An aspartate flanked by arginines on an exposed β-sheet was the most distinctive residue of the site on the target, the mycothiol-dependent maleylpyruvate isomerase metal-binding domain-containing protein of Mycobacteriaceae. From there the site ran across a pair of leucines and along a strand to a neighbouring helical face.

The target had the sequence: MDSQVLDDLIAEQQVLDDLVDGLDDAQWTTPTPAAGWSVCDQIAHLAMFDDVATTSLTGGGEARFAEIIAAVASGDAPFIDTPAGNTPGNEVLSAWRRARADQLAAFRRIESAARVPWGPNLMSAVSLCTARLMETWAHGLDCFTALGVAPVDTDRLRHVCHITYRAIPHALMESGISMPDTIDNLVVEVLSPSGALWRFGRVDAPNRIDGIAAEFARVGVRRMPLEHSALRARGPLAEVALSNLKAYL

The starting design was a 68-residue minibinder with four helices: SPEAEFEKLLDKKDLSKEQRREAYRKAMMPKEEPLSEEDQAEFLRLRAEAQADPAKEAEYRAFLEKHA

Predicted complex (target, then binder):
Amino acid sequence: MDSQVLDDLIAEQQVLDDLVDGLDDAQWTTPTPAAGWSVCDQIAHLAMFDDVATTSLTGGGEARFAEIIAAVASGDAPFIDTPAGNTPGNEVLSAWRRARADQLAAFRRIESAARVPWGPNLMSAVSLCTARLMETWAHGLDCFTALGVAPVDTDRLRHVCHITYRAIPHALMESGISMPDTIDNLVVEVLSPSGALWRFGRVDAPNRIDGIAAEFARVGVRRMPLEHSALRARGPLAEVALSNLKAYL
Amino acid sequence: SPEAEFEKLLDKKDLSKEQRREAYRKAMMPKEEPLSEEDQAEFLRLRAEAQADPAKEAEYRAFLEKHA
């Protein structure tokens, strides 16, 4: 797969690598906004699921997800509670760099439209790459917050905004809310970090969400409370969608 | 969906590697030029006015449609 989303994943991974490169032991053990997770746990989590993505891209995904699901169901899932365990930050960083290299090689070899396991579902290779970009960015934000460093938003956030928009029907279903209109009658219009106007959906849709892309992306990945944003909703679908934004995290 | 549109394009046997990259870029990451600094300020101003006064919503919508 030779694709812009793969280039954007690499760039997003490098931003987080630059942040955590050269951290001391105290910085690696700094608590993040994710309850019970240090910076080290955040990187270990990404490394594990970058390896799971490689396994799915190379033909072992069904068996690997069966193991993960069984571990979660049994309550014996240390990779959720303490992803790094007692592993030092320098070793976790080395493992993550190796996982990213293997994942990159696997993405380059697979066809973009190839369907691969991800959780209980099948996903195109290009969609999986986009999901890994979103995960890298979202867990990266938790590291920036923990280390007291302001993140720099880029137009790579278009990927995150797009996933957030597309996830609205599933997010409402999970919340037990019937959709009051079809998704085709909802538009999201947001100002990008570079100052472009991004539009997801048709311009004449009767249900509308508008605001700043950086806020839409953060609310979607649950790193910003909706009440701290200036996002607006007009119409009944826009109102319930905005109150229930959840990208697949 | 953009991903579904891209997957339909991949079923075509005649696409070159460059054509597949272009099809993905158009479907998933359309390159949009930033608004002028004046138009970015106008977006924020019109949005704030429409938030404060429902009668201003039509002017705000006209701005959004102009930049479609």

However plausible, the structures and binding effects described here were all computed, and none was measured.

The first round made M28D in the binder's second helix, where the methionine had rested against target H162. With this substitution, binding was likely to be poorer, and the starting sequence remained the best design so far. The variant could not be placed reliably, but a short, charged side chain would presumably cover the histidine ring less well.

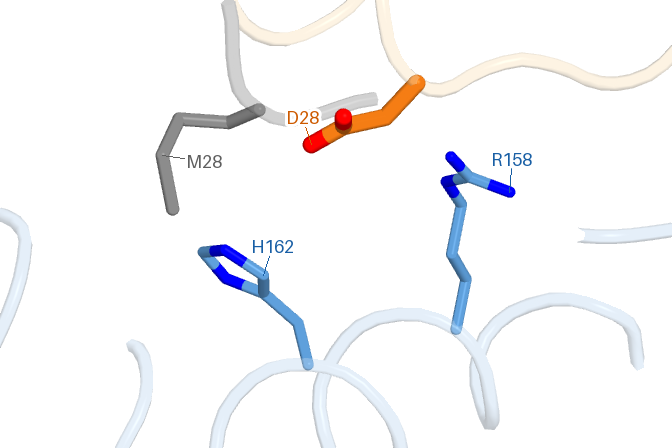
M28D laid onto the earlier pose, with the old side chain in gray, the new one in orange, and target R158 and H162 in blue. Here and below, any dashes link polar atoms that lie close in one sampled model; the discussion ignores those that don't recur across predictions.

M29N altered the adjacent loop methionine, which had lain against target R158 and H159. Predicted binding was about the same in this mutant, and it was not adopted. The asparagine only grazed target Q4, and binder L10 lost contact with target S112, suggesting that the methionine's packing contributed little.

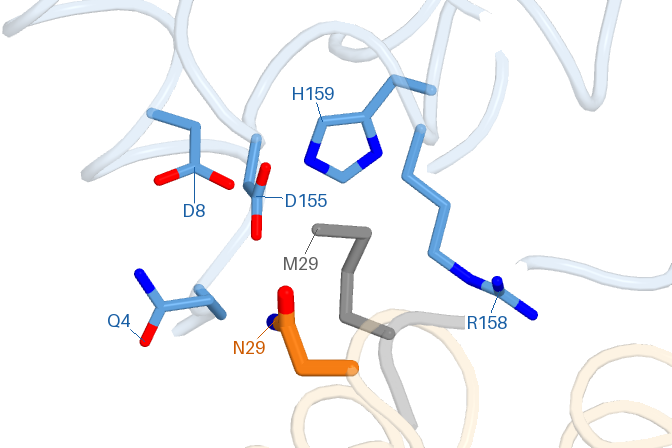
M29N among target Q4, D8, D155, R158 and H159.

The next round combined L10D+K17R+Y60R. The leucine had touched target S112 and A113, the lysine had met target D2, and the tyrosine had packed against and hydrogen-bonded to target D210. Together the substitutions were predicted to make the design bind far worse. No dependable pose emerged; replacing packing side chains with charged ones may have been costly, but no single substitution could be blamed.

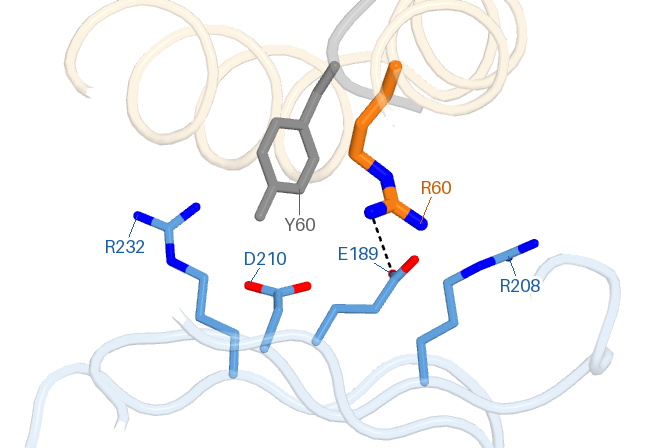
Y60R beside target E189, R208, D210 and R232.

A50L enlarged a third-helix alanine that had just reached target R232. In this variant, the binder's modelled hold on the target was weaker. Its placement was uncertain, so crowding by the larger leucine near the arginine was only a possible explanation.

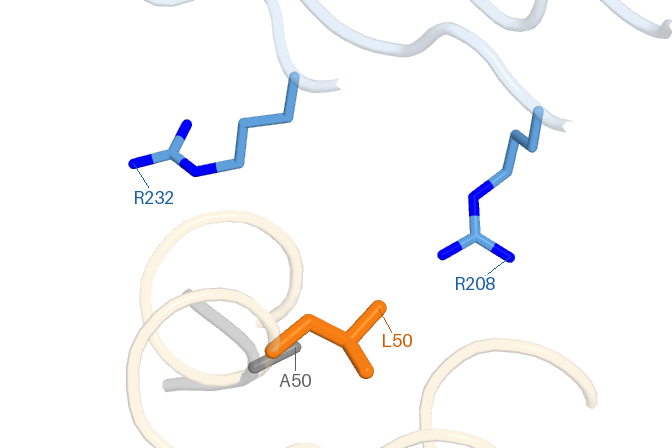
A50L near target R208 and R232.

S1Y+E32K+F43I changed a terminal serine with no lasting contact, a strand glutamate that paired with target R158 and lay against target W198, and a third-helix phenylalanine seated on target L191 and L197. If all three were made, binding was likely to be much poorer. The complex was ill defined, although a lysine facing arginine and reduced cover for the leucines were both plausible liabilities.

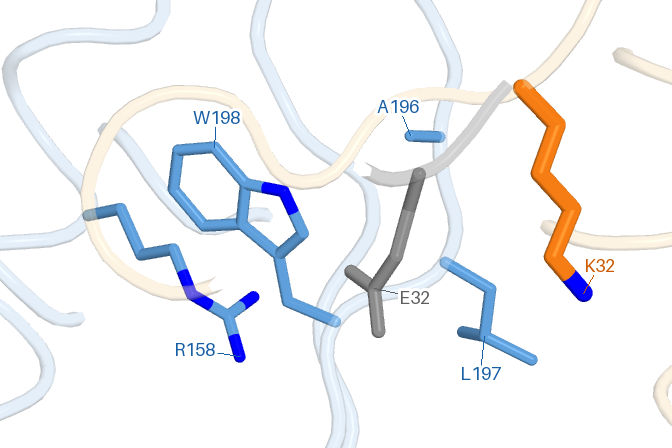
E32K laid onto the earlier pose, with target R158, A196, L197 and W198.

In R21T+M29E+Y60K, the original arginine had brushed target D2 and D7, the methionine had touched target R158 and H159, and the tyrosine had bonded to target D210. The mutant's computed binding was greatly diminished, and its contacts could not be assigned. This was another set that put a flexible cation at binder position 60, hinting that opposite charge alone could not replace a ring beside the aspartate, though neither set isolated that change.

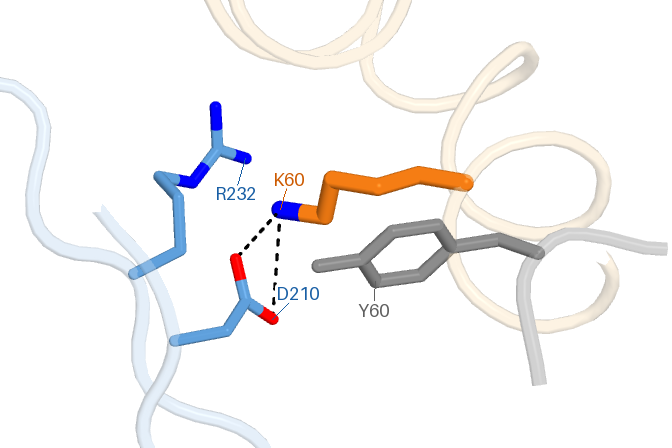
Y60K beside target D210 and R232.

E32L+P34N+R61Y replaced the glutamate paired with target R158, a proline lying on target S194 and G195, and a fourth-helix arginine close to the like charge of target R208. The combination was expected to make the design bind far worse, and it gave no reliable pose. Any relief of repulsion may have been outweighed by losing the salt bridge or the proline's rigidity.

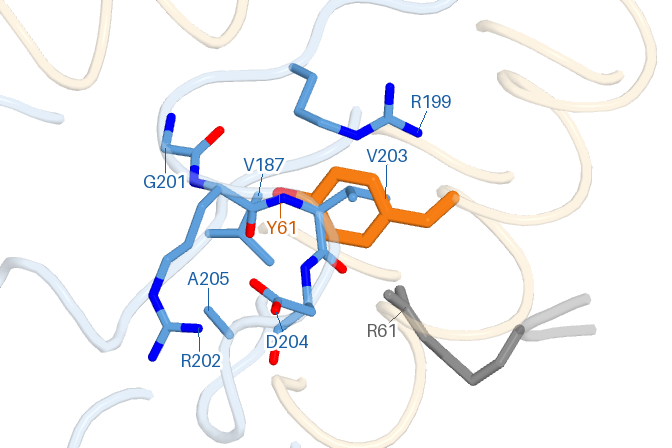
R61Y laid onto the earlier pose, near target V187, R199, R202 and V203.

K17Y exchanged the second-helix lysine that had rested against target D2. In the K17Y variant, the predicted hold on the target was weaker. The new contacts were uncertain, but a neutral ring would probably complement the aspartate less well than a positive amine.

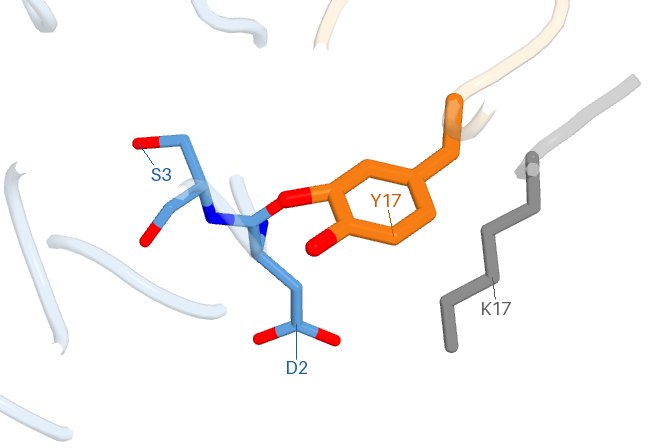
K17Y near target D2 and S3.

F6Y+F43L+E57D made conservative changes to a first-helix phenylalanine on target S112 and V126, the phenylalanine on the target's leucine pair, and a fourth-helix glutamate bridging target R208, R232 and R234. With these substitutions, binding was likely to be poorer. No trustworthy structure distinguished their effects, although the smaller side chains at binder positions 43 and 57 might have fallen short of their partners.

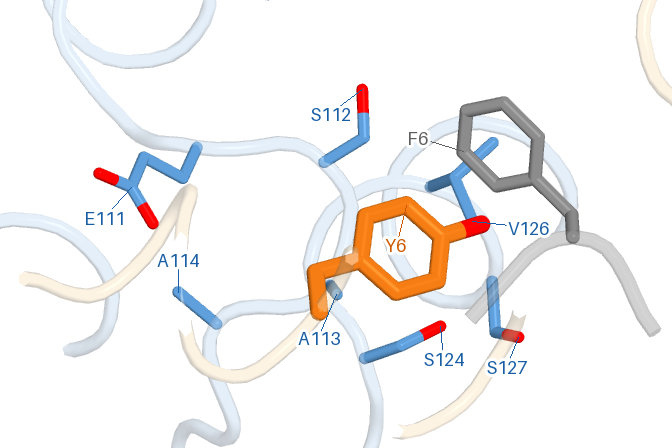
F6Y laid onto the earlier pose, among target S112, A113, S124, V126 and S127.

E7D+E57W+L64P affected a glutamate bonded to target R115 and S124, the glutamate facing the target's arginine cluster, and a leucine that touched target E189 and L197 while its backbone bonded to target R199. This mutant showed sharply diminished binding in the prediction, with no settled pose. Proline could have distorted the fourth helix, and either of the other substitutions could have broken salt bridges.

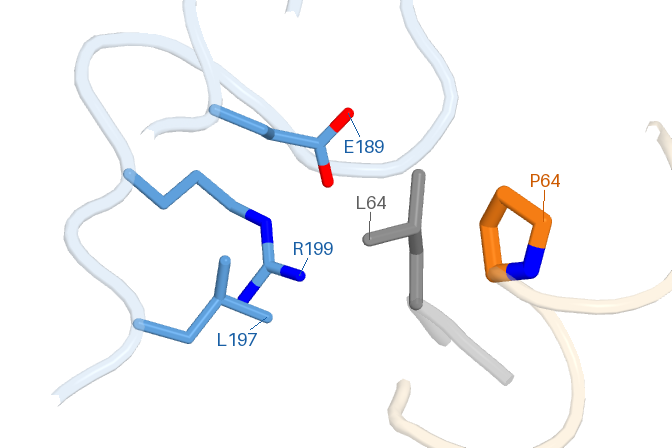
L64P laid onto the earlier pose, with target E189, L197 and R199.

R47Q neutralised a third-helix arginine that had formed a salt bridge with target D210, bonded to the backbone of target A230 and packed against target G211 and R232. The substitution was predicted to make little difference to binding and was not retained. Glutamine hydrogen-bonded to the same aspartate and backbone and still touched target R232. Elsewhere, binder Y60 and L64 replaced binder R61 against target R208, and binder L10 lost its packing. A positive charge at position 47 therefore seemed dispensable.

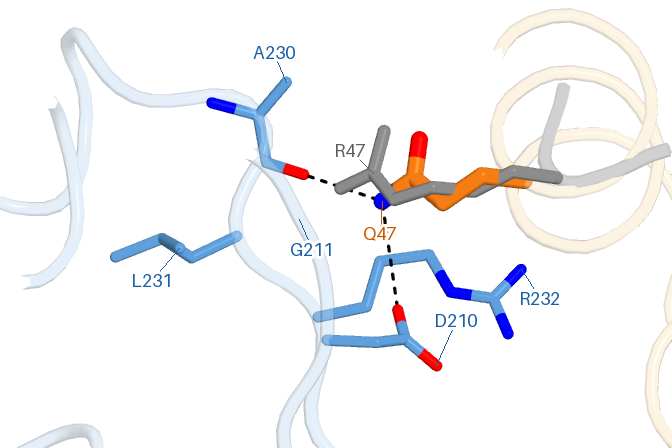
R47Q among target D210, G211, A230, L231 and R232.

F43L, now made alone, removed the ring lying across target L191 and L197. In this variant, the binder's computed hold was weaker, and the starting sequence was still the best design so far. Although the pose was unresolved, the result suggested that the patch needed the breadth of phenylalanine as well as its hydrophobicity.

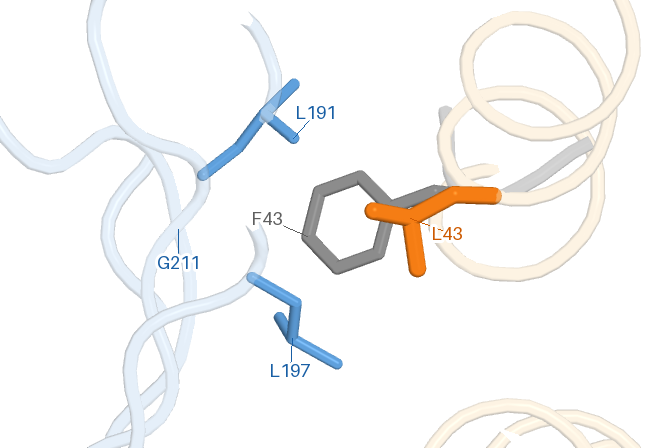
F43L beside target L191, L197 and G211.

R47L put a hydrophobic side chain in place of the arginine bonded to target D210 and A230. Once it was made, binding was likely to be better, and the variant became the best design so far. Leucine packed against target D210 and R232, while binder L35 reached target L197 and binder Q40 and L44 reached target L191. Binder Q51 and L64 lost hydrogen bonds, and the latter also loosened from target E189. Closer seating on the target's leucines may have compensated for the lost polar contacts.

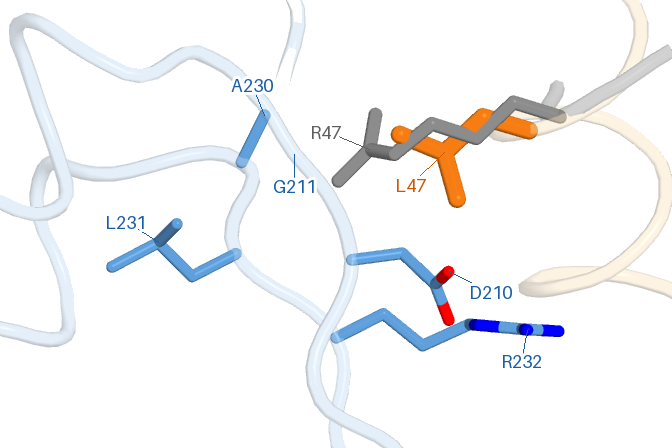
R47L among target D210, G211, A230, L231 and R232.

On that background, E3L replaced a first-helix glutamate that lay against target H162 and formed a salt bridge with target R166. Predicted binding was greatly diminished in the mutant. It could not be positioned with confidence, but the loss implied that charge pairing helped secure this end of the binder.

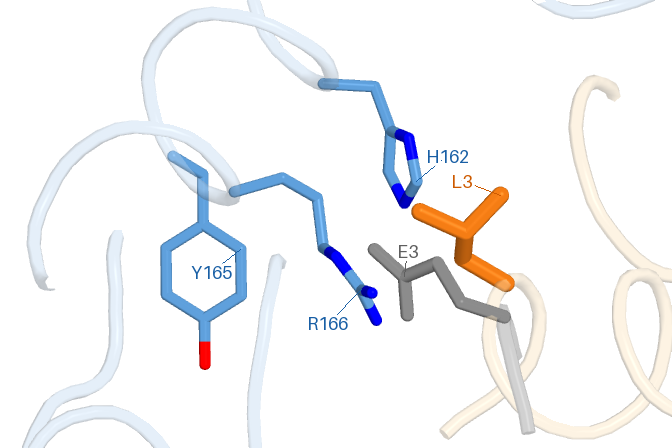
E3L near target H162, Y165 and R166.

L35V shortened a loop leucine whose side chain touched target L197 and whose backbone bonded to that of target G195. The substitution was predicted to make the design bind far worse, and no firm pose was obtained. Valine branches closer to the main chain, so it may have both missed the target leucine and disturbed the loop.

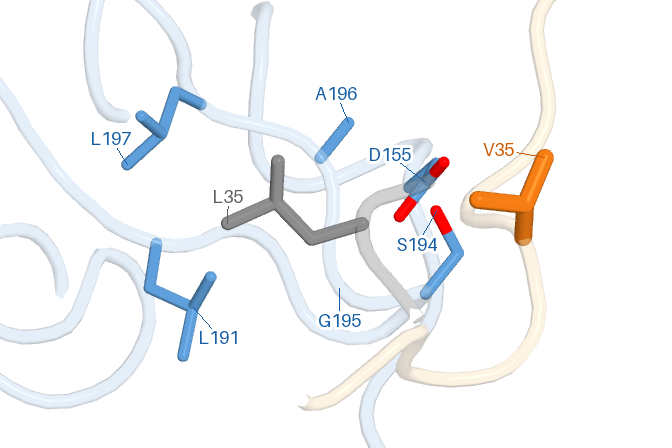
L35V laid onto the earlier pose, with target L191, S194, G195, A196 and L197.

Y24V+E57K+L64V changed a second-helix tyrosine set against target V5, V126 and H159 and hydrogen-bonded to the histidine, the glutamate paired with target R232 and R234, and a leucine by then only skimming the target's sheet. In this variant, the modelled hold was much weaker. Without a credible complex, lost aromatic packing and repulsion between lysine and the arginines remained likely but inseparable causes.

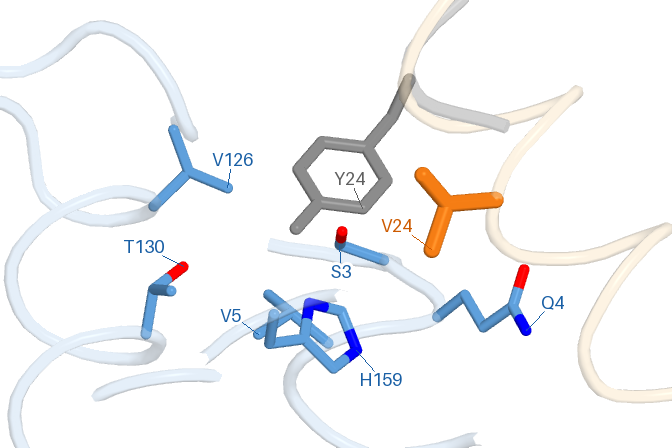
Y24V laid onto the earlier pose, among target Q4, V5, V126, T130 and H159.

F6Y, made singly on the R47L design, added a hydroxyl to the ring resting on target V126. With this substitution, binding was likely to be better, and it was carried into the best design so far. The tyrosine made only glancing contact with target S112 and V126, while binder F43 gained contact with target G211. These small shifts did not clearly explain the gain. The earlier loss with F6Y+F43L+E57D probably arose from the accompanying substitutions, although the background differed.

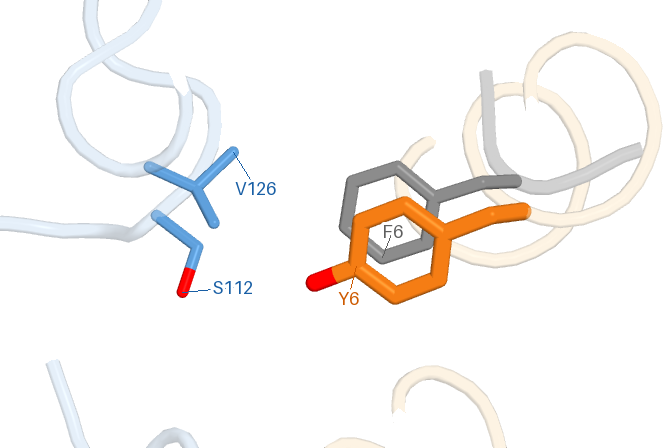
F6Y beside target S112 and V126.

E33V+L47R+Y60F altered a strand glutamate that scarcely met target A196, the leucine against target D210, G211 and R232, and the tyrosine bonded to target D210. The mutant's predicted binding was enhanced, and all three substitutions were kept. Binder V33 formed a backbone hydrogen bond with target L197, the restored arginine regained its bonds to target D210 and A230 despite the nearby charge of target R232, and binder F60 still packed on the aspartate. Binder P30 gained contact with target W198 and F200, and binder E3 paired with target R166, while some packing on target Q4 and G195 was lost. Valine's preference for β-structure may have improved strand pairing, but its contribution was not isolated.

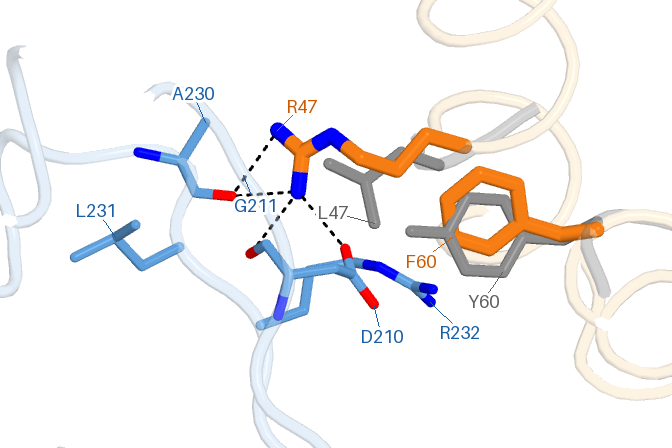
L47R and Y60F among target D210, G211, A230, L231 and R232.

This design was the best overall. It differed from the start by F6Y+E33V+Y60F and was predicted to bind far better, with a confidently modelled interface.

Its sequence was: SPEAEYEKLLDKKDLSKEQRREAYRKAMMPKEVPLSEEDQAEFLRLRAEAQADPAKEAEFRAFLEKHA

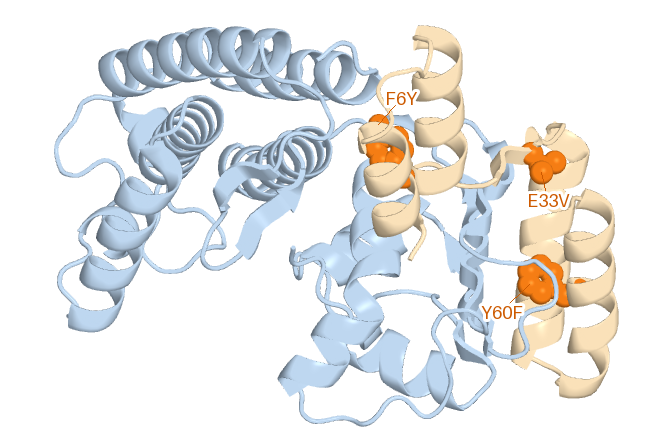
The whole final complex, with the target in pale blue, the binder in pale orange and the side chains that differ from the start as orange spheres.

Taken together, the predictions favoured a binder that covered the target's hydrophobic patches and matched the charges around them. Single substitutions supported binder F43 and L35 over the target's leucine pair, binder M28 against target H162, an acid at position 3 facing target R166, a lysine at 17 near target D2, tyrosine at 6 and a small residue at 50. Combined substitutions gave less direct support for glutamates at binder positions 7, 32 and 57 opposite target arginines, aromatic rings at 24 and 60, and a strand-forming residue at 33. Binder position 47 accommodated arginine, glutamine or leucine, and position 29 tolerated asparagine. The predictions disfavoured trimming the hydrophobic side chains at 35 and 43, even conservatively, and they disfavoured sets that removed or reversed the acidic charges, placed a cation at 60 or put proline in the fourth helix.